A nanobody against a hydroxymethyldihydropteridine pyrophosphokinase

The target is 2-amino-4-hydroxy-6-hydroxymethyldihydropteridine pyrophosphokinase, an enzyme of folate synthesis, from an unclassified member of Candidatus Omnitrophota. The binder is a 120-residue nanobody, numbered sequentially rather than by an antibody convention.

Target sequence: MPVCYLGIGSNLGKREKNIKEAIKRINALEETKVIAASGLIETEPIGGPAGQPLFLNGALKIKTKLNAAELLKRLKKIEQELGRVKAARFAARVIDLDILFYGNKIIKRKNLKVPHPRVFMREFVLRPLSELL

Starting nanobody: EVQLAESGGGLVEPGGSLRLSCAASGRISGIIASGWGRQAPGKQRELVATIFRRGGTFYVDSVKGRFTISRDNAKNTVYLQMNSLKPEDTAVYYCNAYDVDPGSPDGLSWGQGTQVTVSS

Backbone model:
Amino acid sequence: MPVCYLGIGSNLGKREKNIKEAIKRINALEETKVIAASGLIETEPIGGPAGQPLFLNGALKIKTKLNAAELLKRLKKIEQELGRVKAARFAARVIDLDILFYGNKIIKRKNLKVPHPRVFMREFVLRPLSELL
Amino acid sequence: EVQLAESGGGLVEPGGSLRLSCAASGRISGIIASGWGRQAPGKQRELVATIFRRGGTFYVDSVKGRFTISRDNAKNTVYLQMNSLKPEDTAVYYCNAYDVDPGSPDGLSWGQGTQVTVSS
């Protein structure tokens, strides 16, 4: 059962509540358990216009028997379900979920790259992730 | 265009140690993480260890506590110290580098590999 690391973030609505709800839904996925969650840090959006809401960002350590493609599919479904309430109005996100590492695998597909290339550039990813490594 | 050159592989008895080196050259300013993967015969290439430009490290569970990744920025060289080697560590070890320069289609480069064999 591979150990995986996820990035999680929110900059719209009740950000902490959105993150807690996303964690609950991830933990409810079949063959999947959230083992640990990092603390949350507040960061400014990168590359966005001035005045965008601040992000809360964290990282998750999980175990899952879902393969990486199926895990991504389920994470995107959670994003859509939580984001459907407000996604049509703003570029801001109710919830963002990314796969950062999937066990020891190296995956290079069009919409799934693991390890995630941008994990290494972003302080808001690296700092929470380092709590769990 | 990053060029990665591995060295330090060889034959070692179980319980022994080896130190691998990976010298980076060419366009290295865009490298944000470096590391090692390995591929045993008949298996897919897997991650081993990663060192981030900002100093954090990641190890896969099978090598945690036995392998140490480090970097010498003056030499543009990444090292993998492998202690307490086991037969299942036998593989070709590949250095890698993550480069997220805009316009890079892949972002991940690999060296040519160095053979590590752990056998009695």
């Amino acid at each position: 059962m591979p150990v995986c690391y996820l990035g999680i973030g929110s900059n719209l609505g009740k950000r902490e509540k959105n993150i807690k709800e996303a964690i609950k839904r991830i933990n409810a996925l079949e063959e999947t358990k959230v083992i640990a969650a990092s603390g949350l840090i507040e960061t400014e959006p990168i590359g966005g216009p001035a005045g965008q809401p601040l992000f809360l960002n964290g990282a998750l350590k999980i175990k899952t028997k879902l393969n990486a493609a199926e895990l991504l599919k389920r994470l995107k479904k959670i994003e859509q379900e939580l984001g459907r309430v407000k996604a049509a109005r703003f570029a801001a996100r109710v919830i963002d979920l990314d796969i950062l590492f999937y066990g020891n695998k190296i995956i290079k597909r069009k919409n799934l790259k693991v390890p995630h290339p941008r994990v290494f550039m972003r302080e808001f990813v690296l700092r929470p992730l380092s709590e769990l490594l | 265009e990053v060029q990665l050159a591995e060295s330090g592989g060889g034959l070692v008895e179980p319980g022994g140690s080896l130190r691998l080196s990976c010298a980076a050259s060419g366009r290295i300013s865009g490298i944000i993480a470096s590391g090692w993967g390995r591929q045993a015969p008949g298996k897919q290439r897997e991650l081993v260890a990663t060192i981030f430009r900002r100093g954090g490290t990641f190890y896969v569970d099978s090598v945690k506590g036995r392998f140490t990744i480090s970097r010498d920025n003056a030499k543009n060289t990444v090292y993998l110290q492998m202690n307490s080697l086991k037969p299942e560590d036998t593989a070709v070890y590949y250095c890698n580098a993550y480069d997220v320069d805009p316009g890079s289609p892949d972002g991940l480069s690999w060296g040519q590999g160095t053979q590590v064999t752990v056998s009695s």

The site combines helical target residues, including F120, M121, E123 and L126, with the strand residues Y5, F101 and K108 and the loop residues G103 to I106 and L133. At the start, the binder's I32, F52 and Y98 gather around target F120, while its framework residues E46 and L47 hydrogen-bond to target N104.

All structures and outcomes described here are computed predictions of the interface, not measurements. Each step alters the reference, meaning the best design so far.

Step 1. If the binder undergoes Y98A and D106N, both in CDR3, its complex is predicted to form far less readily. In the reference, Y98 lies against target F120 and D106 forms a salt bridge with target K108. Alanine removes the ring and asparagine the charge. The variant cannot be placed reliably on the target, and the loss cannot be divided between the substitutions. Neither is kept.

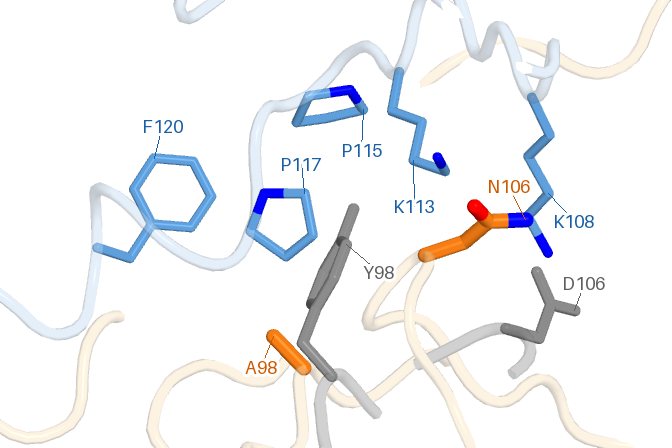
Binder D106N and Y98A with target K108, K113, P115, P117 and F120; old side chains are gray, new ones orange and target residues blue. Each close-up shows one of several predicted models, with close polar atoms joined by dashes; the text follows the consensus of the predictions, so the two can differ.

Step 2. Relative to the reference, F58Y in CDR2 and L108E in CDR3 strengthen the predicted association. Tyrosine keeps the phenylalanine's contacts with target F101 and L133, reaches target Y5 and hydrogen-bonds to the backbone of target G103. Binder L108 has no lasting contact, whereas the glutamate pairs with target K108. Either new polar interaction could account for the gain, and this variant becomes the reference.

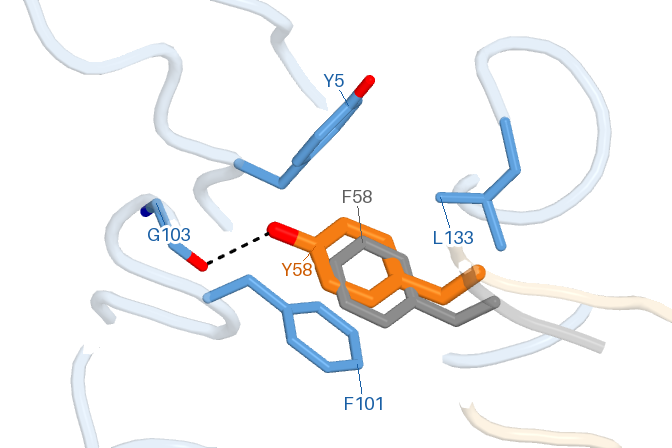
Binder F58Y with target Y5, F101, G103 and L133.

Step 3. Introduced into the reference, F52S and Y58P in CDR2 produce a large loss in predicted binding. The reference's F52 covers target F101, F120 and L126, and its Y58 occupies the adjoining patch. Serine offers little nonpolar surface, while proline removes a ring and constrains the backbone. No dependable binding position emerges, and the pair is dropped.

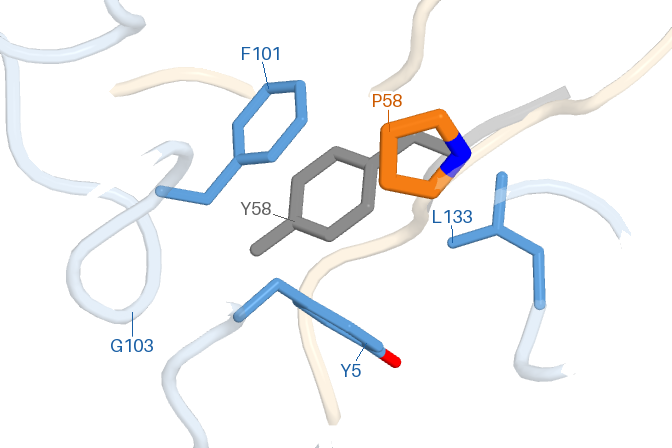
Binder Y58P with target Y5, F101, G103 and L133.

Step 4. The computed effect of R54K in CDR2 with Y98V in CDR3 is essentially null. Lysine preserves the arginine's salt bridge to target E123, and valine replaces tyrosine against target F120. A positive charge at binder 54 and a modest nonpolar group at 98 therefore appear sufficient. The reference stands.

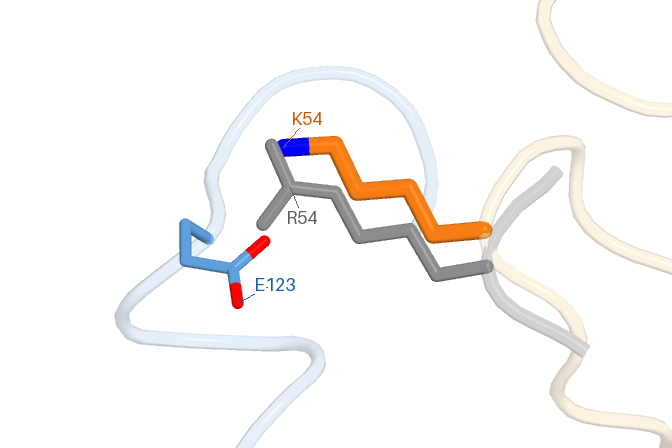
Binder R54K with target E123.

Step 5. The modelled grip of the variant with R54A and Y58W, both in CDR2, loosens sharply. Alanine gives up the salt bridge to target E123. Tryptophan keeps target Y5 and L133 and meets N104, but loses F101 and the hydrogen bond to G103. The missing charge, a poorly fitting larger ring or both may be responsible. Neither substitution is retained.

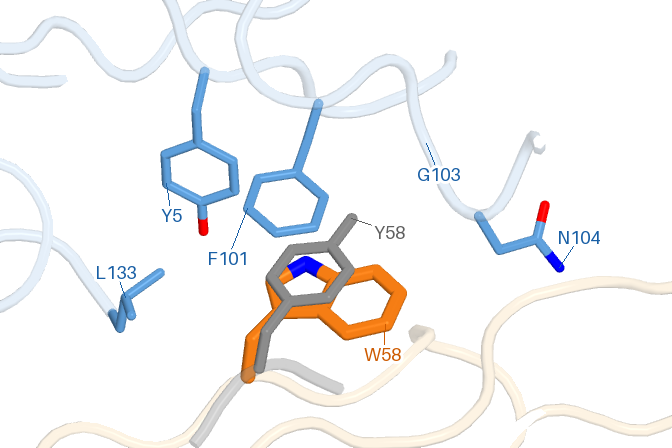
Binder Y58W with target Y5, F101, G103, N104 and L133.

Step 6. With T50S in CDR2 and Y98H in CDR3, the complex is expected to form about as readily as before. Threonine only grazes target F120, and serine makes no persistent contact. Histidine takes over the tyrosine's place against F120, again suggesting latitude at binder 98. Binder L47 loses touch with target P115 at no evident net cost. The reference is unchanged.

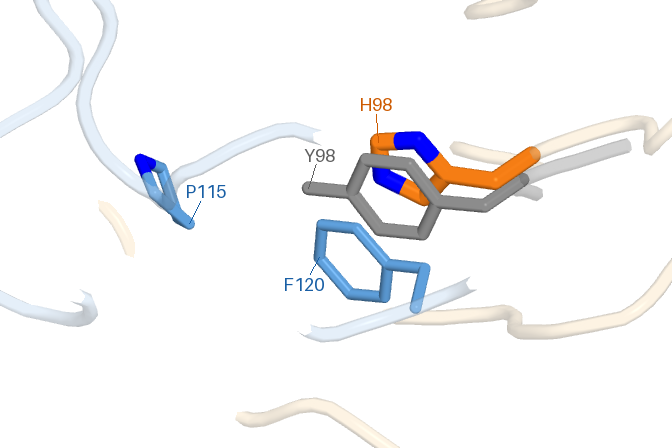
Binder Y98H with target P115 and F120.

Step 7. Relative to the reference, A33R in CDR1 and Y58F in CDR2 scarcely alter the predicted association. Arginine keeps the alanine's contact with target F120 and adds a hydrogen bond to the backbone of target H116, while binder Y98 shifts from F120 to target P117. Phenylalanine holds target Y5, F101 and L133 but cannot bond to G103. Either the tyrosine hydroxyl matters little or the arginine compensates for it. The pair is not adopted.

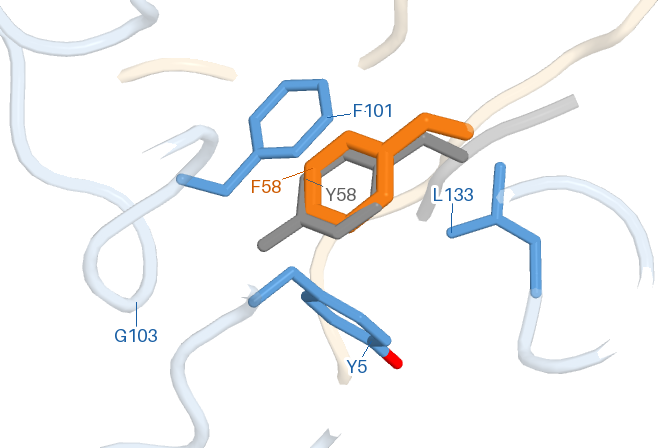
Binder Y58F with target Y5, F101, G103 and L133.

Step 8. Introduced together, F52L and T57V in CDR2 produce a gain in predicted binding. Leucine keeps target F120 and L126 and exchanges F101 for L129 and L133, so a branched side chain seems to suit this nonpolar surface. Valine, like threonine, only brushes L133. Nearby, binder T50 meets target F101 and binder R53 pairs with target E123, although binder R54 approaches the like charge of target R127. Both substitutions enter the reference.

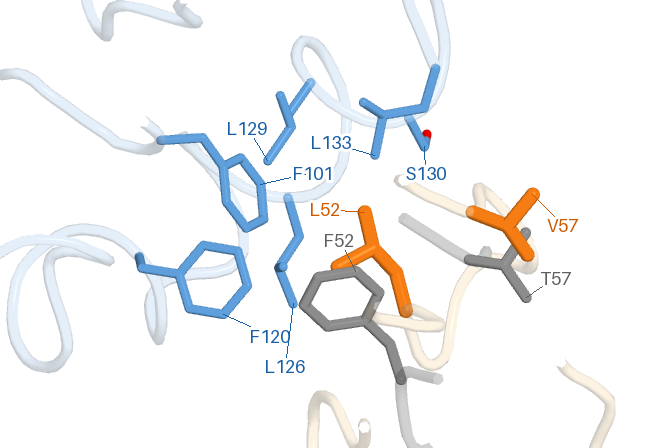
Binder F52L and T57V with target F101, F120, L126, L129, S130 and L133.

Step 9. The computed effect of V100T in CDR3 is negligible. The valine is by now only marginally in contact with target M121, and the similarly shaped but more polar threonine has no stable partner. This contact probably contributes little. Valine stays.

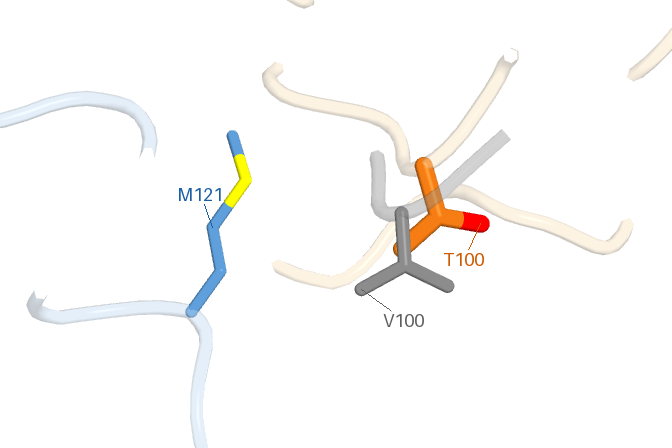
Binder V100T with target M121.

Step 10. With V57L in CDR2 and D106W in CDR3, the modelled grip loosens greatly. Leucine remains as peripheral to target L133 as valine. Binder D106, now paired with target K113, gives way to a ring that rests on the lysine without balancing its charge. The bridge from binder R53 to target E123 also disappears. Lost charge pairing is a plausible cause, though V57L may contribute, and both substitutions are discarded.

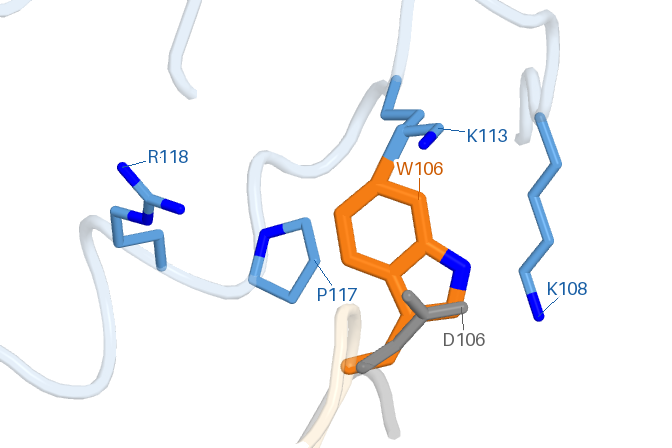
Binder D106W with target K108, K113, P117 and R118.

Step 11. If the binder undergoes L52A in CDR2 and D99Y in CDR3, the complex is predicted to form less readily. Alanine retains target L126 but no longer reaches F120, L129 or L133. Tyrosine loses the aspartate's faint contact with target M121. Binder T50 moves from target F101 to F120, and binder R53 releases target E123, while binder R54 is no longer near target R127. Reduced packing at 52 is the likelier explanation. The reference holds.

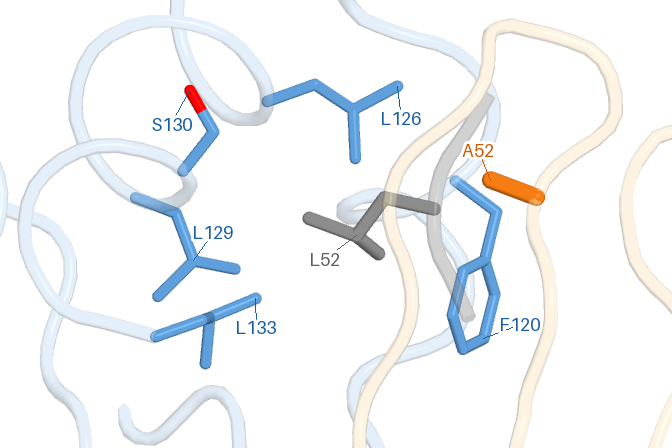
Binder L52A with target F120, L126, L129, S130 and L133.

Step 12. Relative to the reference, Y58I in CDR2 and D99G in CDR3 markedly weaken the predicted association. Isoleucine keeps target F101 and L133 but loses Y5 and the bond to G103. Glycine, like aspartate, skims target M121. Binder T50, L52 and R53 also lose target F101, L129 and E123, respectively. Nonpolar character alone may not replace the ring at 58, although glycine could also unsettle CDR3. The pair is set aside.

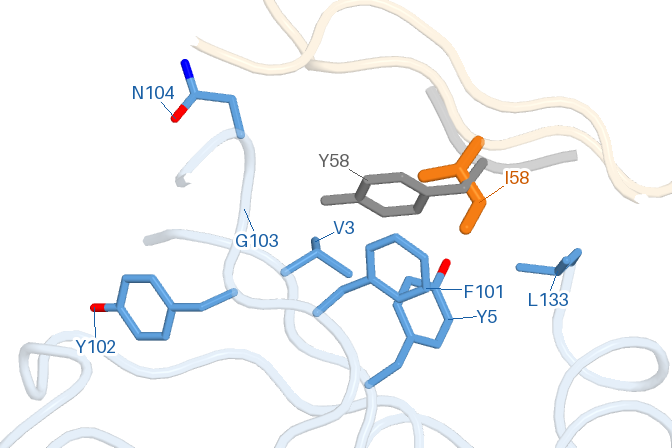
Binder Y58I with target V3, Y5, F101, Y102, G103, N104 and L133.

Step 13. Introduced alone, V57T in CDR2 produces a loss in predicted binding. Both side chains make only glancing contact with target L133, so the contacts do not explain the result. Because this reverses one substitution from step 8, it suggests that valine contributes to that gain. Valine is retained.

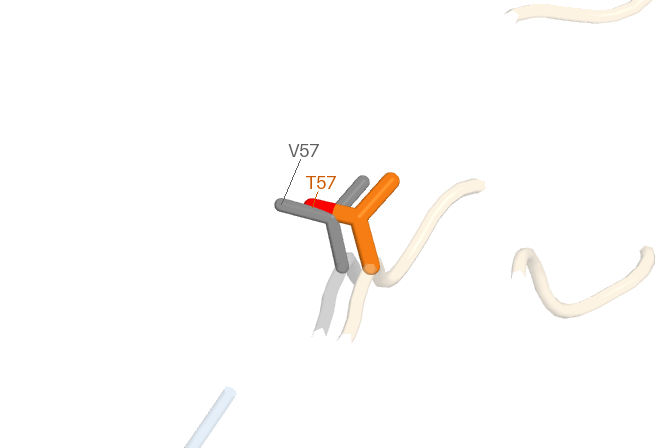
Binder V57T, with no target residue near enough to be drawn.

Step 14. The computed effect of Y58N in CDR2 with P105V in CDR3 is strongly unfavorable. Asparagine can form hydrogen bonds but lacks the broad face that tyrosine presents to target Y5, F101 and L133. Binder P105 bonds through its backbone to target R118, and valine may relax the loop shape that permits this. The variant's placement is too uncertain to assign contacts, and it is not kept.

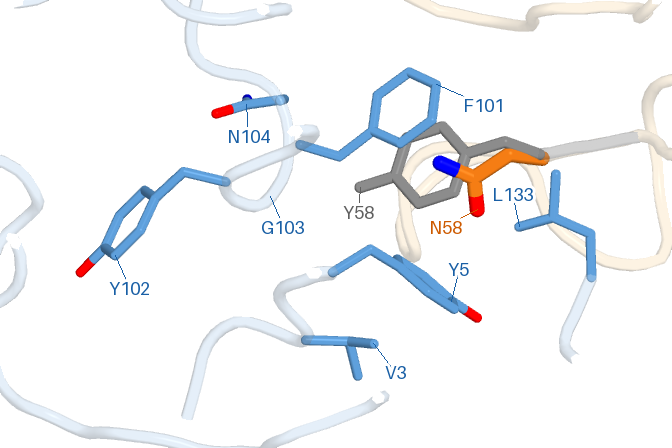
Binder Y58N, laid onto the reference pose, with target V3, Y5, F101, Y102, G103, N104 and L133.

Step 15. The modelled grip of the G56L variant, altered in CDR2, tightens. Glycine scarcely reaches target S130 and L133, whereas leucine settles against S130. Binder R53 gains contact with target L126, while binder T50 leaves target F101 and binder L52 leaves target L129 and L133. The added packing along the target helix apparently outweighs these losses. This variant becomes the reference.

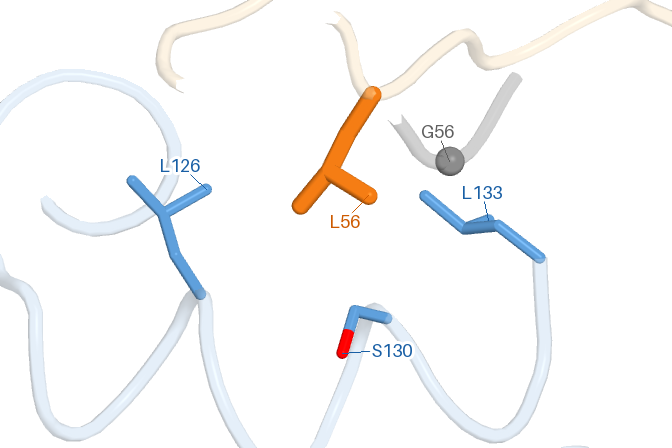
Binder G56L with target L126, S130 and L133.

Step 16. With Y58A in CDR2 and Y98Q in CDR3, the complex is expected to form far less readily. Alanine cannot span target Y5, F101 and L133 or bond to G103, and glutamine puts a flexible polar group where tyrosine meets target F120. No credible bound arrangement results. Either substitution may contribute, and neither is carried forward.

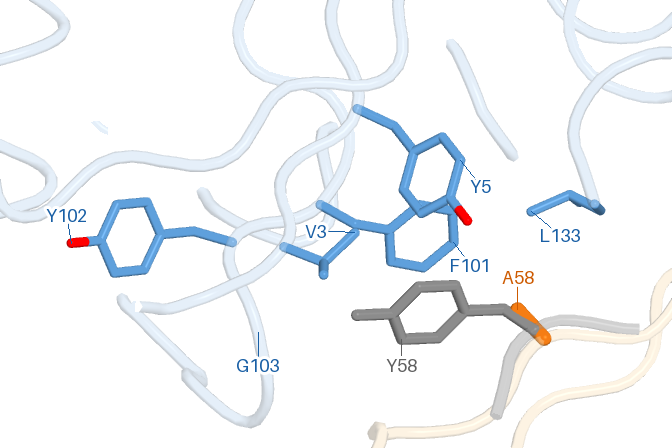
Binder Y58A, laid onto the reference pose, with target V3, Y5, F101, Y102, G103 and L133.

The best design overall comes from step 15 and carries F52L, G56L, T57V, F58Y and L108E. Its interface is modelled with confidence, and its predicted binding is far better than that of the starting nanobody.

Final nanobody: EVQLAESGGGLVEPGGSLRLSCAASGRISGIIASGWGRQAPGKQRELVATILRRGLVYYVDSVKGRFTISRDNAKNTVYLQMNSLKPEDTAVYYCNAYDVDPGSPDGESWGQGTQVTVSS

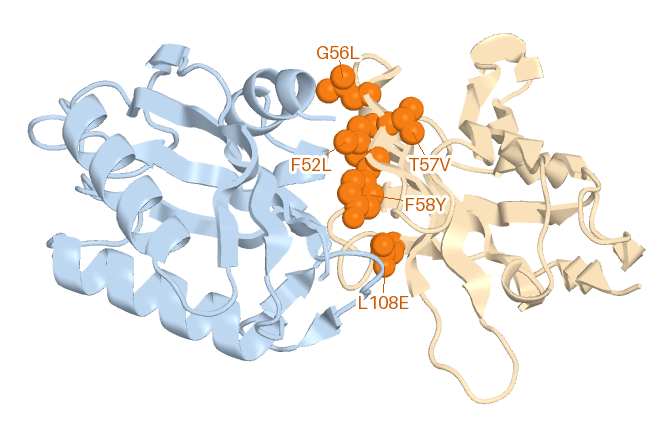
The whole final complex, with the target pale blue, the binder pale orange and side chains that differ from the start as orange spheres.

The predictions favor a binder that covers the target's nonpolar surface chiefly through CDR2. Binder 58 is best served by tyrosine or phenylalanine against target Y5, F101 and L133. Every other replacement tried there accompanies a large predicted loss, though always alongside a second substitution. Leucine suits binder 52, against target V119, F120 and L126. Single substitutions support leucine over glycine at 56 and valine over threonine at 57.

Around this core, the favored designs pair a positive residue at binder 54 with target E123, and acidic residues at binder 106 and 108 with target K113 and K108. They keep binder I32 and A33 against target F120, and the framework residues E46, L47, V60 and W110 along the target's N104 to I106 loop, although the framework contacts are never tested by substitution. Binder 98 accepts valine or histidine in the pairs tried, and binder 100 tolerates threonine.

The predictions argue against small side chains at binder 52, any departure from a six-membered aromatic ring at 58, and removal of the charge at 54 or 106, with the caution that each of these warnings rests on paired substitutions.